Reshaping a minibinder against the allosteric domain of LeuA

The binder covers the edge of a beta sheet and the helices beside it, a surface that mixes exposed backbone, hydrophobic side chains and charged groups. The target is a Gemmatimonadota bacterium protein containing the allosteric (dimerisation) domain of 2-isopropylmalate synthase, LeuA.

Target sequence: MNKNPQGSFAISVRLANEDRSIGAEREAAGTGEDSLEVPANTALGVIQQFLRAGREDGPSVVLRFLSARRLRHPQHDTVVVLVEAVVRGRQIPLTGAASVSDGVERTSILAMLQATNAFVASSLV

Starting binder, 74 residues: DERLERAFEEALEEARRRGYPLLVVLQVVIRDEDDPDTFLDVFAYILGPDGVFEEVPLPGVVTERERERERERQ

Co-folded model of the target and the binder:
């Protein structure tokens, strides 16, 4: 629930397990689509680096951000992110969504985590 | 920041106790014109066995929102 209309915000995202810790930080104006896309893209970048850190030779997955949107439904306020995974030349569409709670910046990160969770989980085995 | 580092380590231990292999920590700072660090929100998530991220409390960290809520209750 970040409702400060002062314009700017900073976001920090880190993915870690016992072996790896990958993080990134971003600042943004905090208006319009930036309050969705900057947090979502920051999370995606960390996820991409986390997946690469778990591999020795050649990338097997490339993740591309497509969009983030907020859907304001009377009973549900939702952030949806769209991502494209490229695996050996094949393009796989990924979608993630989360109900808005405690601010849209947090929510867009959660939606990104959901969109990519299968790739993250598979990288841990 | 030593408070965040301790909270991170405590969250990793919680993920280990639950048998979950991944921790995600995110931090949102909302800047105030008069005080650029007035609001700091920190959230932690672990990747559960079904591939879904679950939020975990960070017992060593109190956000500014939690401090405000506590003051309002008194």

Every structure and outcome here is a model's prediction, untested by experiment. Each design adds mutations to the parent sequence, meaning the best binder so far. At the start, the binder's first strand pairs with the target's sheet through backbone hydrogen bonds, while its other strands meet the helices.

Problem: What do V29F, E33H and V52L do to binding?

Solution: They leave predicted binding about the same. In the first strand, Phe29 keeps the backbone bond to target Ala10 and adds packing against it. His33 gives up a loop contact with target Gln6, and Leu52, like the valine, only grazes target Asn117. The parent sequence stays.

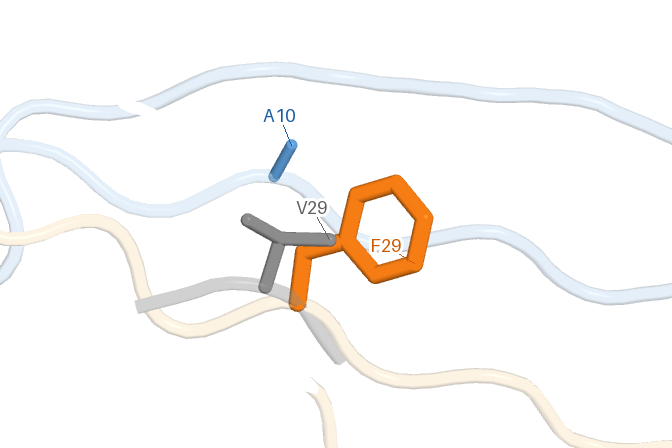
V29F beside target Ala10, with the old side chain gray, the new one orange and target residues blue. The close-ups each come from a single predicted structure, whose polar contacts are dashed; the text follows the consensus of the predictions, so the two can differ.

Problem: Would V29M and V52Q make the binder better?

Solution: Probably not; it looks unchanged, and neither is kept. Met29 loses the backbone bond to target Ala10, while Gln52 remains at the fringe of target Asn117. Both binder positions seem tolerant of substitution.

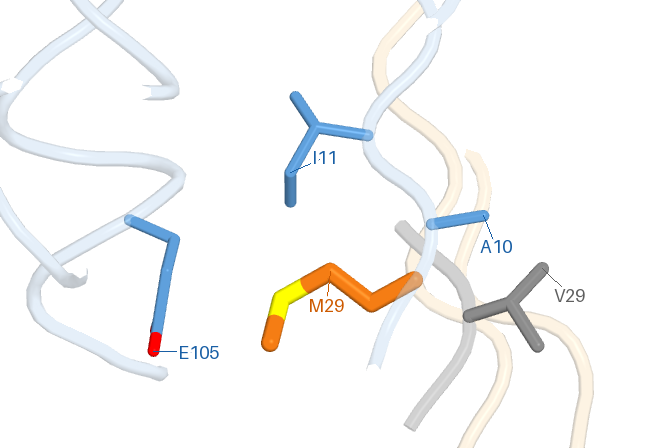
V29M with target Ala10, Ile11 and Glu105.

Problem: Can the L22I, V29I design out-bind the parent sequence?

Solution: No, it ties in the prediction. Loop residue Ile22 still meets target Phe50 and trades target Ala16 for Leu15 and Leu124. Ile29 preserves its backbone bond, but binder Leu12 leaves target Asn17. The exchanges apparently cancel out.

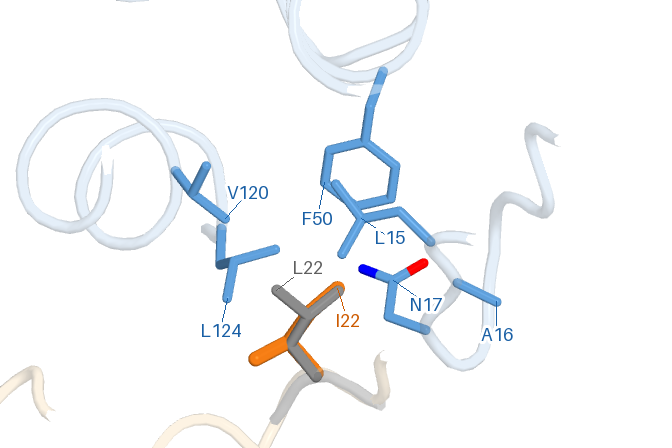
L22I among target Leu15, Ala16, Phe50 and Leu124.

Problem: How do L23M, V25E and G51H affect binding?

Solution: Modelled binding is essentially unchanged. All three positions keep their backbone bonds. Glu25, in the first strand, adds packing and a salt bridge with target Arg14, and His51, in the third, rests against target Ala121. The contacts do not explain why these additions bring no benefit.

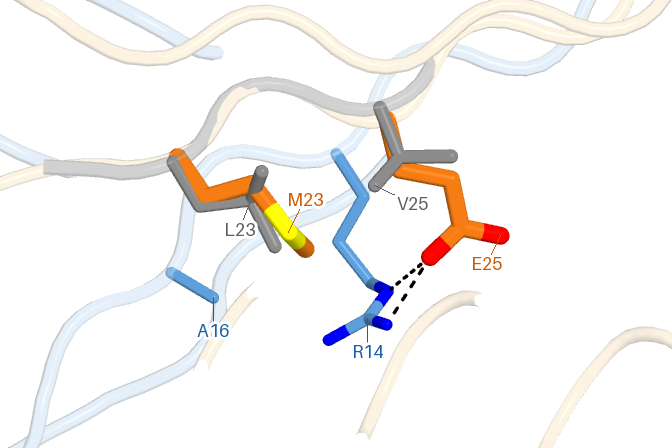
V25E and L23M with target Arg14 and Ala16.

Problem: Would Q27S and V28M improve the binder?

Solution: Probably not; it looks about the same. That is surprising, because the first strand loses Gln27's backbone bond to target Ser12 and Val28's packing against target Ile11, leaving only glancing contacts there. Binder Leu22 also leaves target Ala16.

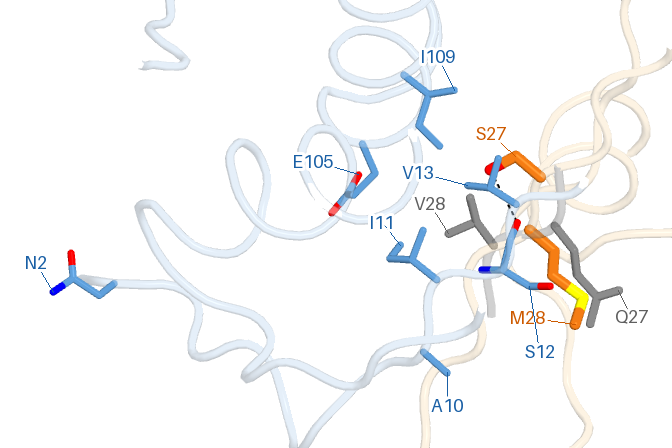
V28M and Q27S near target Ala10, Ile11, Ser12 and Val13.

Problem: Can a design with R16Y and I30R beat the parent sequence?

Solution: No, a tie is predicted. In the first helix, Tyr16 replaces a salt bridge to target Glu18 with packing, while position 30 stays peripheral. Binder Asp41 gains a salt bridge to target Arg106, perhaps offsetting the loss of binder Tyr45's hydrogen bond to that arginine and binder Arg65's salt bridge to target Asp102.

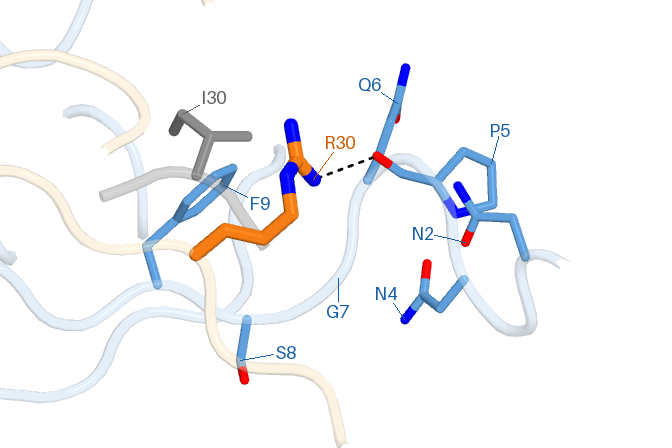
I30R near target Asn2, Ser8 and Phe9.

Problem: What happens to binding with V24A and R31E?

Solution: It is expected to stay about level. The smaller Ala24 retains target Leu15 but no longer reaches Leu113. Reversing the charge at position 31 removes a salt bridge to target Glu27, and a backbone bond to target Ser8 appears, possibly in compensation. The starting binder remains the parent sequence.

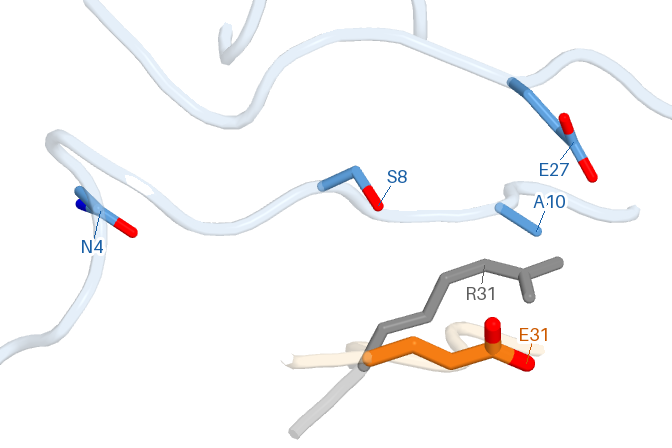
R31E with target Ser8, Ala10 and Glu27.

Problem: Would L22N and V28F make a better binder?

Solution: Probably, yes. Where Val28 met target Ile11, Phe28 lies against target Val13, Arg106 and Ile109, spanning sheet and helix. Asn22 exchanges target Ala16 and Phe50 for Leu124.

The binder shifts, and its strand pairing slides by two residues: Val25 now bonds to target Ala16 instead of Arg14. Binder Leu23 loses its backbone bond but meets target Glu18, Leu26 gains target Leu15, and binder Leu12 and Pro21 lose their packing. The large ring plausibly favors this arrangement, although neither mutation is tested alone. Both enter the parent sequence.

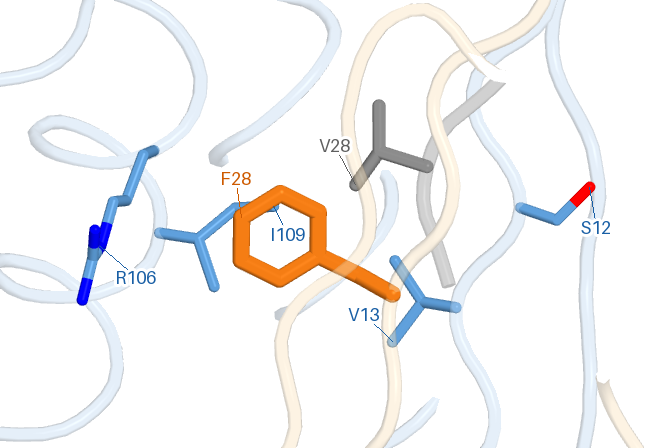
V28F, with the old binder laid onto the new pose, beside target Val13, Arg106 and Ile109.

Problem: Can the N22W, F43E design out-bind this new parent sequence?

Solution: No, it is predicted to fall far short. Trp22 still touches target Leu124, and Glu43, in the second strand, adds a salt bridge to target Arg106. However, binder Phe28 loses target Val13, Val29 loses its backbone bond to target Ser12, and Leu23 leaves target Glu18. Either the bulkier loop or the replacement of a ring with a charge may unsettle the paired strand.

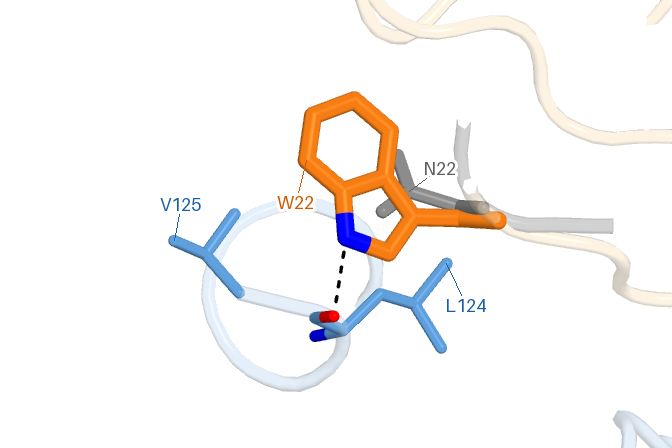
N22W next to target Leu124 and Val125.

Problem: What do F28Y and F53H do to binding?

Solution: They impair predicted binding. Tyr28 hydrogen-bonds to target Arg106 but loses target Val13. In the third strand, His53 gives up phenylalanine's packing against target Leu15, Leu113 and Val120, and binder Asn22 and Leu23 also lose contacts. More polar rings seem a poor match for this hydrophobic surface, though the two effects cannot be separated.

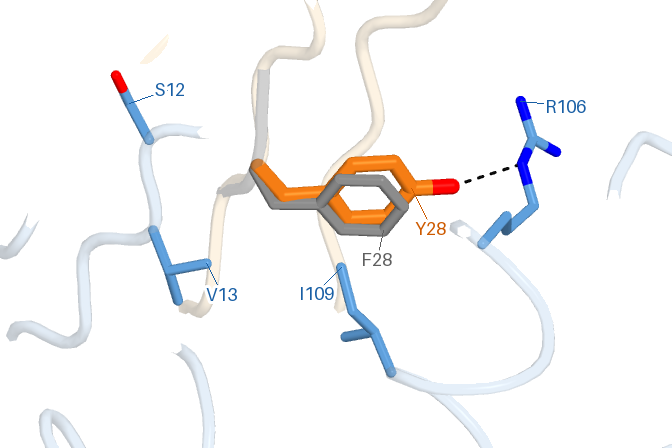
F28Y with target Val13, Arg106 and Ile109.

Problem: Would L23D and F53I help the binder?

Solution: Probably not; it looks worse. Asp23 loses leucine's contact with target Glu18, perhaps because the two acids repel. Ile53 keeps target Leu113 but swaps target Leu15 and Val120 for Leu110 and Gln114. New packing by binder Val24, Leu40 and Leu47 apparently cannot make up the difference.

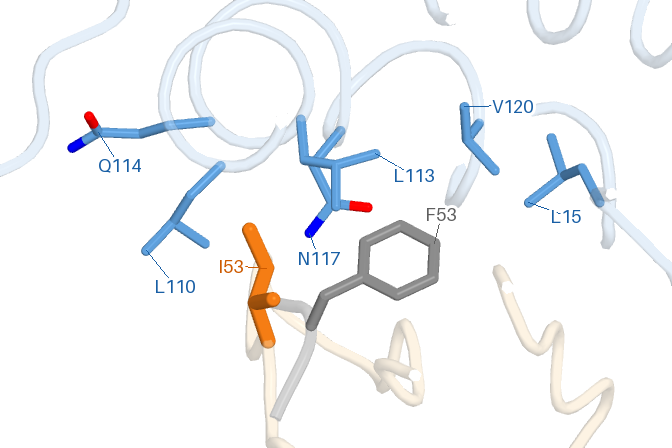
F53I among target Leu15, Leu110, Leu113, Gln114 and Val120.

Problem: Can D32L and R65M lift the design above the parent sequence?

Solution: No, the computed result is a tie, and neither is kept. Leu32 gains packing against target Phe9. In the second helix, Met65 loses arginine's packing and hydrogen bond with target Asp102, and binder Arg69 loses its salt bridge there. Those contacts may matter little, or the new packing may balance them.

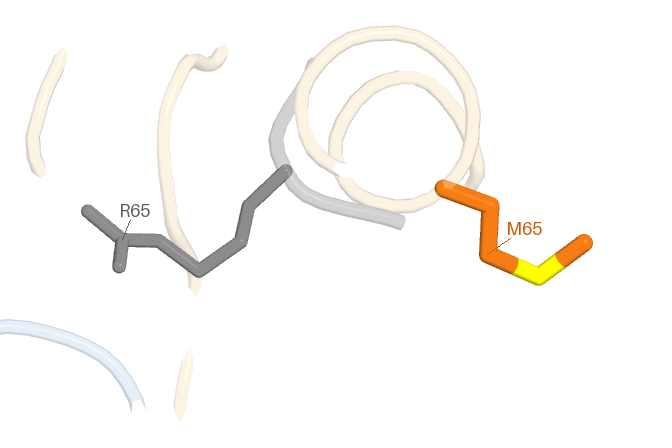
R65M, with the old binder laid onto the new pose and no target residue near enough to draw.

Problem: How does binding respond to L26F and T38R?

Solution: It is predicted to strengthen. In the first strand, Phe26 keeps leucine's contacts with target Val13, Leu15 and Leu113 and extends to target Arg14, Ala43 and Ile47. Binder Phe28 trades target Arg106 for Ala43, Phe43 gains target Ile109, and Phe53 leaves target Leu15. Loop residue Arg38 only brushes target Asn4, so fuller packing between sheet and helices is the likelier cause, though it is not isolated. Both mutations carry forward.

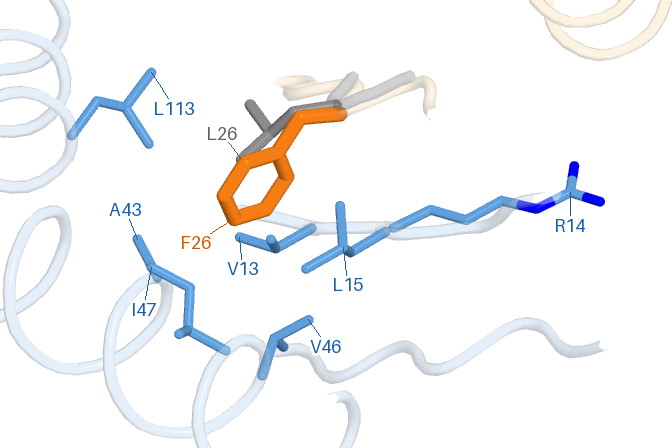
L26F among target Val13, Arg14, Leu15, Ala43, Ile47 and Leu113.

Problem: Would L12R, Q27M and E33K make the binder better?

Solution: Probably, yes. Lys33 keeps the loop's packing against target Ser8, Phe9 and Glu27 while removing a negative charge beside that glutamate. Unlike the leucine, Arg12 reaches from the first helix to hydrogen-bond with the backbone of target Asn17, despite the nearby positive charge of target Arg14. Met27 preserves the backbone bond to that arginine. Relieved repulsion and the added bond may both help, and all three mutations join the parent sequence.

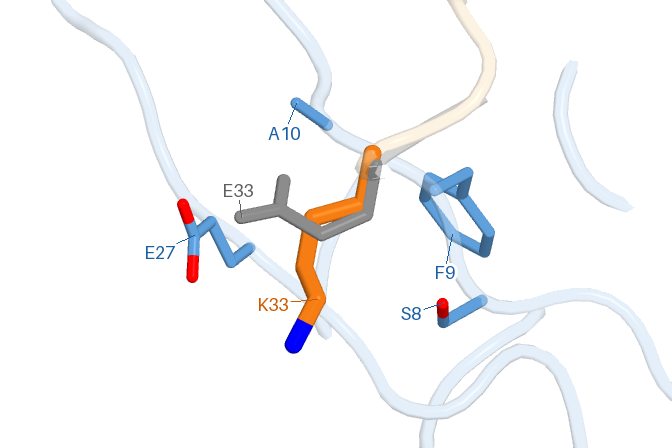
E33K with target Ser8, Phe9 and Glu27.

Problem: Can the R12Q, D41E design out-bind the parent sequence?

Solution: No, it falls short in the prediction. Gln12 loses the hydrogen bond to target Asn17. In the second strand, Glu41 keeps aspartate's charge but loses its salt bridge to target Arg106, suggesting that length matters too. Binder Arg69's salt bridge to target Asp102 also disappears.

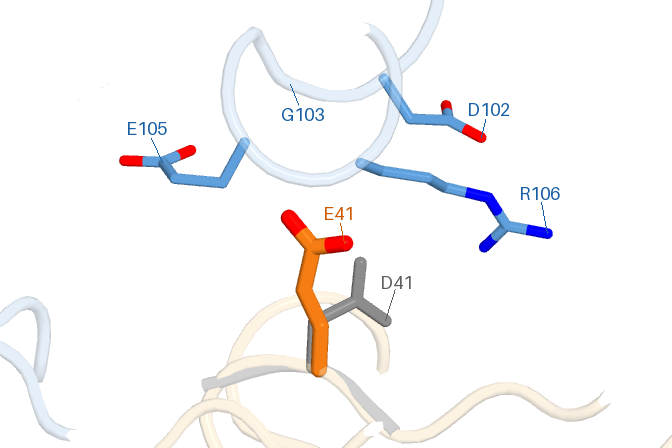
D41E near target Asp102, Gly103 and Arg106.

Problem: What effect do I30E, L40F and R65Y have on binding?

Solution: They severely impair modelled binding. Glu30 makes a backbone bond to target Ala10 but loses isoleucine's packing against target Phe9, Ile11 and Glu105. Neither Phe40 nor Tyr65 holds a lasting contact, and binder Phe26 loses target Arg14 and Ile47, while binder Arg16 and Tyr45 gain polar contacts.

Since Leu40 was marginal and Arg65 was replaceable earlier, suspicion falls on placing an acid beside hydrophobic residues and a glutamate. Position 30 did tolerate arginine, but before the pose shifted, when it was hardly engaged.

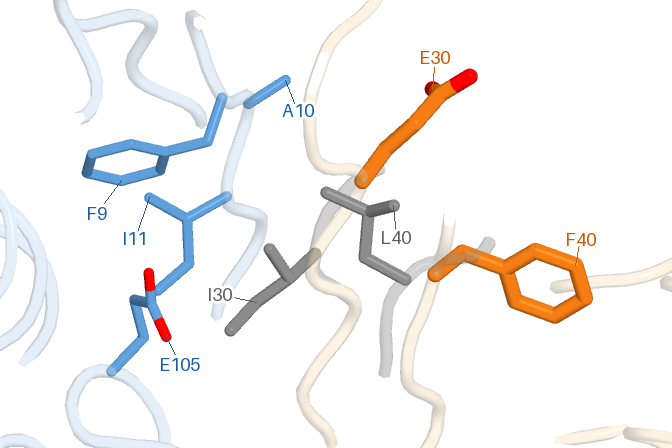
I30E and L40F with target Phe9, Ala10, Ile11 and Glu105.

Problem: Would N22E, M27R and F53I improve the binder?

Solution: Probably not; it looks far worse. Glu22 sits near target Asp19 and Arg27 near target Arg14, both pairings of like charges. Ile53 again loses target Val120, and binder Phe26 loses target Val13, although binder Val24 and Phe28 gain packing. Repulsion and the missing ring may both contribute.

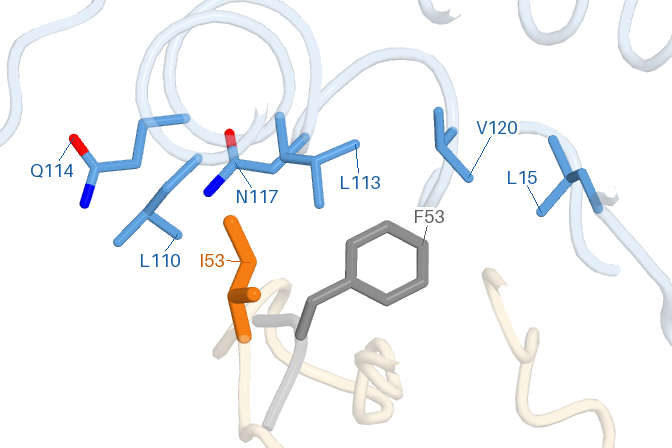
F53I with target Leu113, Gln114, Asn117 and Val120.

Problem: Can a design with F26M and D41Y beat the parent sequence?

Solution: No, it is expected to bind less well. Met26 keeps much of the ring's packing but loses target Arg14 and Ala43, and uncharged Tyr41 cannot form the salt bridge to target Arg106. Binder Phe28, Phe43 and Arg65 lose contacts too. Either mutation could be responsible.

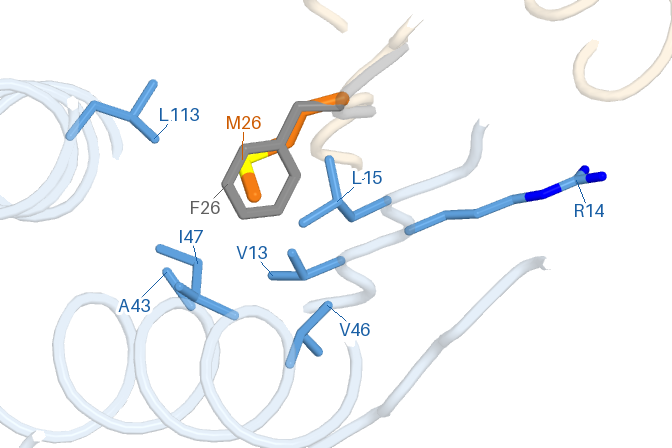
F26M among target Val13, Arg14, Leu15, Ala43, Ile47 and Leu113.

The best design overall carries L12R, L22N, L26F, Q27M, V28F, E33K and T38R, and is predicted to be far better than the start.

Final sequence: DERLERAFEEAREEARRRGYPNLVVFMFVIRDKDDPDRFLDVFAYILGPDGVFEEVPLPGVVTERERERERERQ

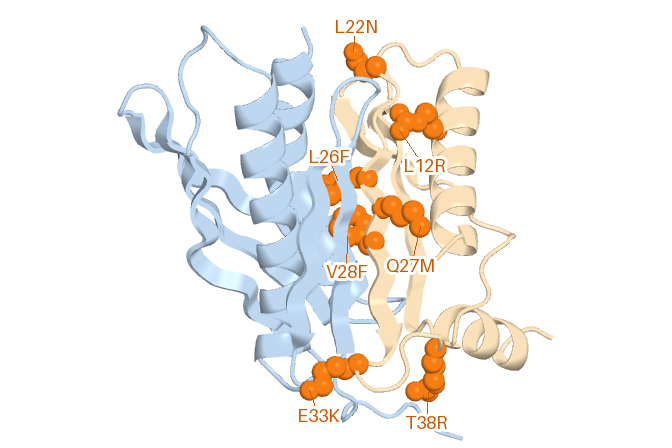
The final complex, with the target pale blue, the binder pale orange and side chains that differ from the start as orange spheres.

The predictions favor a binder that extends the target's sheet and fills the hydrophobic space beside it. Binder positions 25, 27, 29 and 31 pair through their backbones with target Ala16, Arg14, Ser12 and Ala10. Between them, Phe26 and Phe28 reach toward the helices and Ile30 covers target Phe9 and Ile11. The binder's aromatic Phe43, Tyr45 and Phe53 cover target Ile109, Leu110, Leu113 and Val120.

Around this core, the favored binder offers Asp41 and Glu55 to target Arg106, Lys33 to target Glu27, and Arg12 to the backbone of target Asn17. Because mutations come in groups, the warnings are inferences: avoid more polar rings at binder positions 28 and 53, losing the rings at 26, 43 or 53, replacing Asp41, acids at 22, 23 or 30, and a positive charge at 27. The predictions give no reason to trade core packing or strand pairing for an extra salt bridge.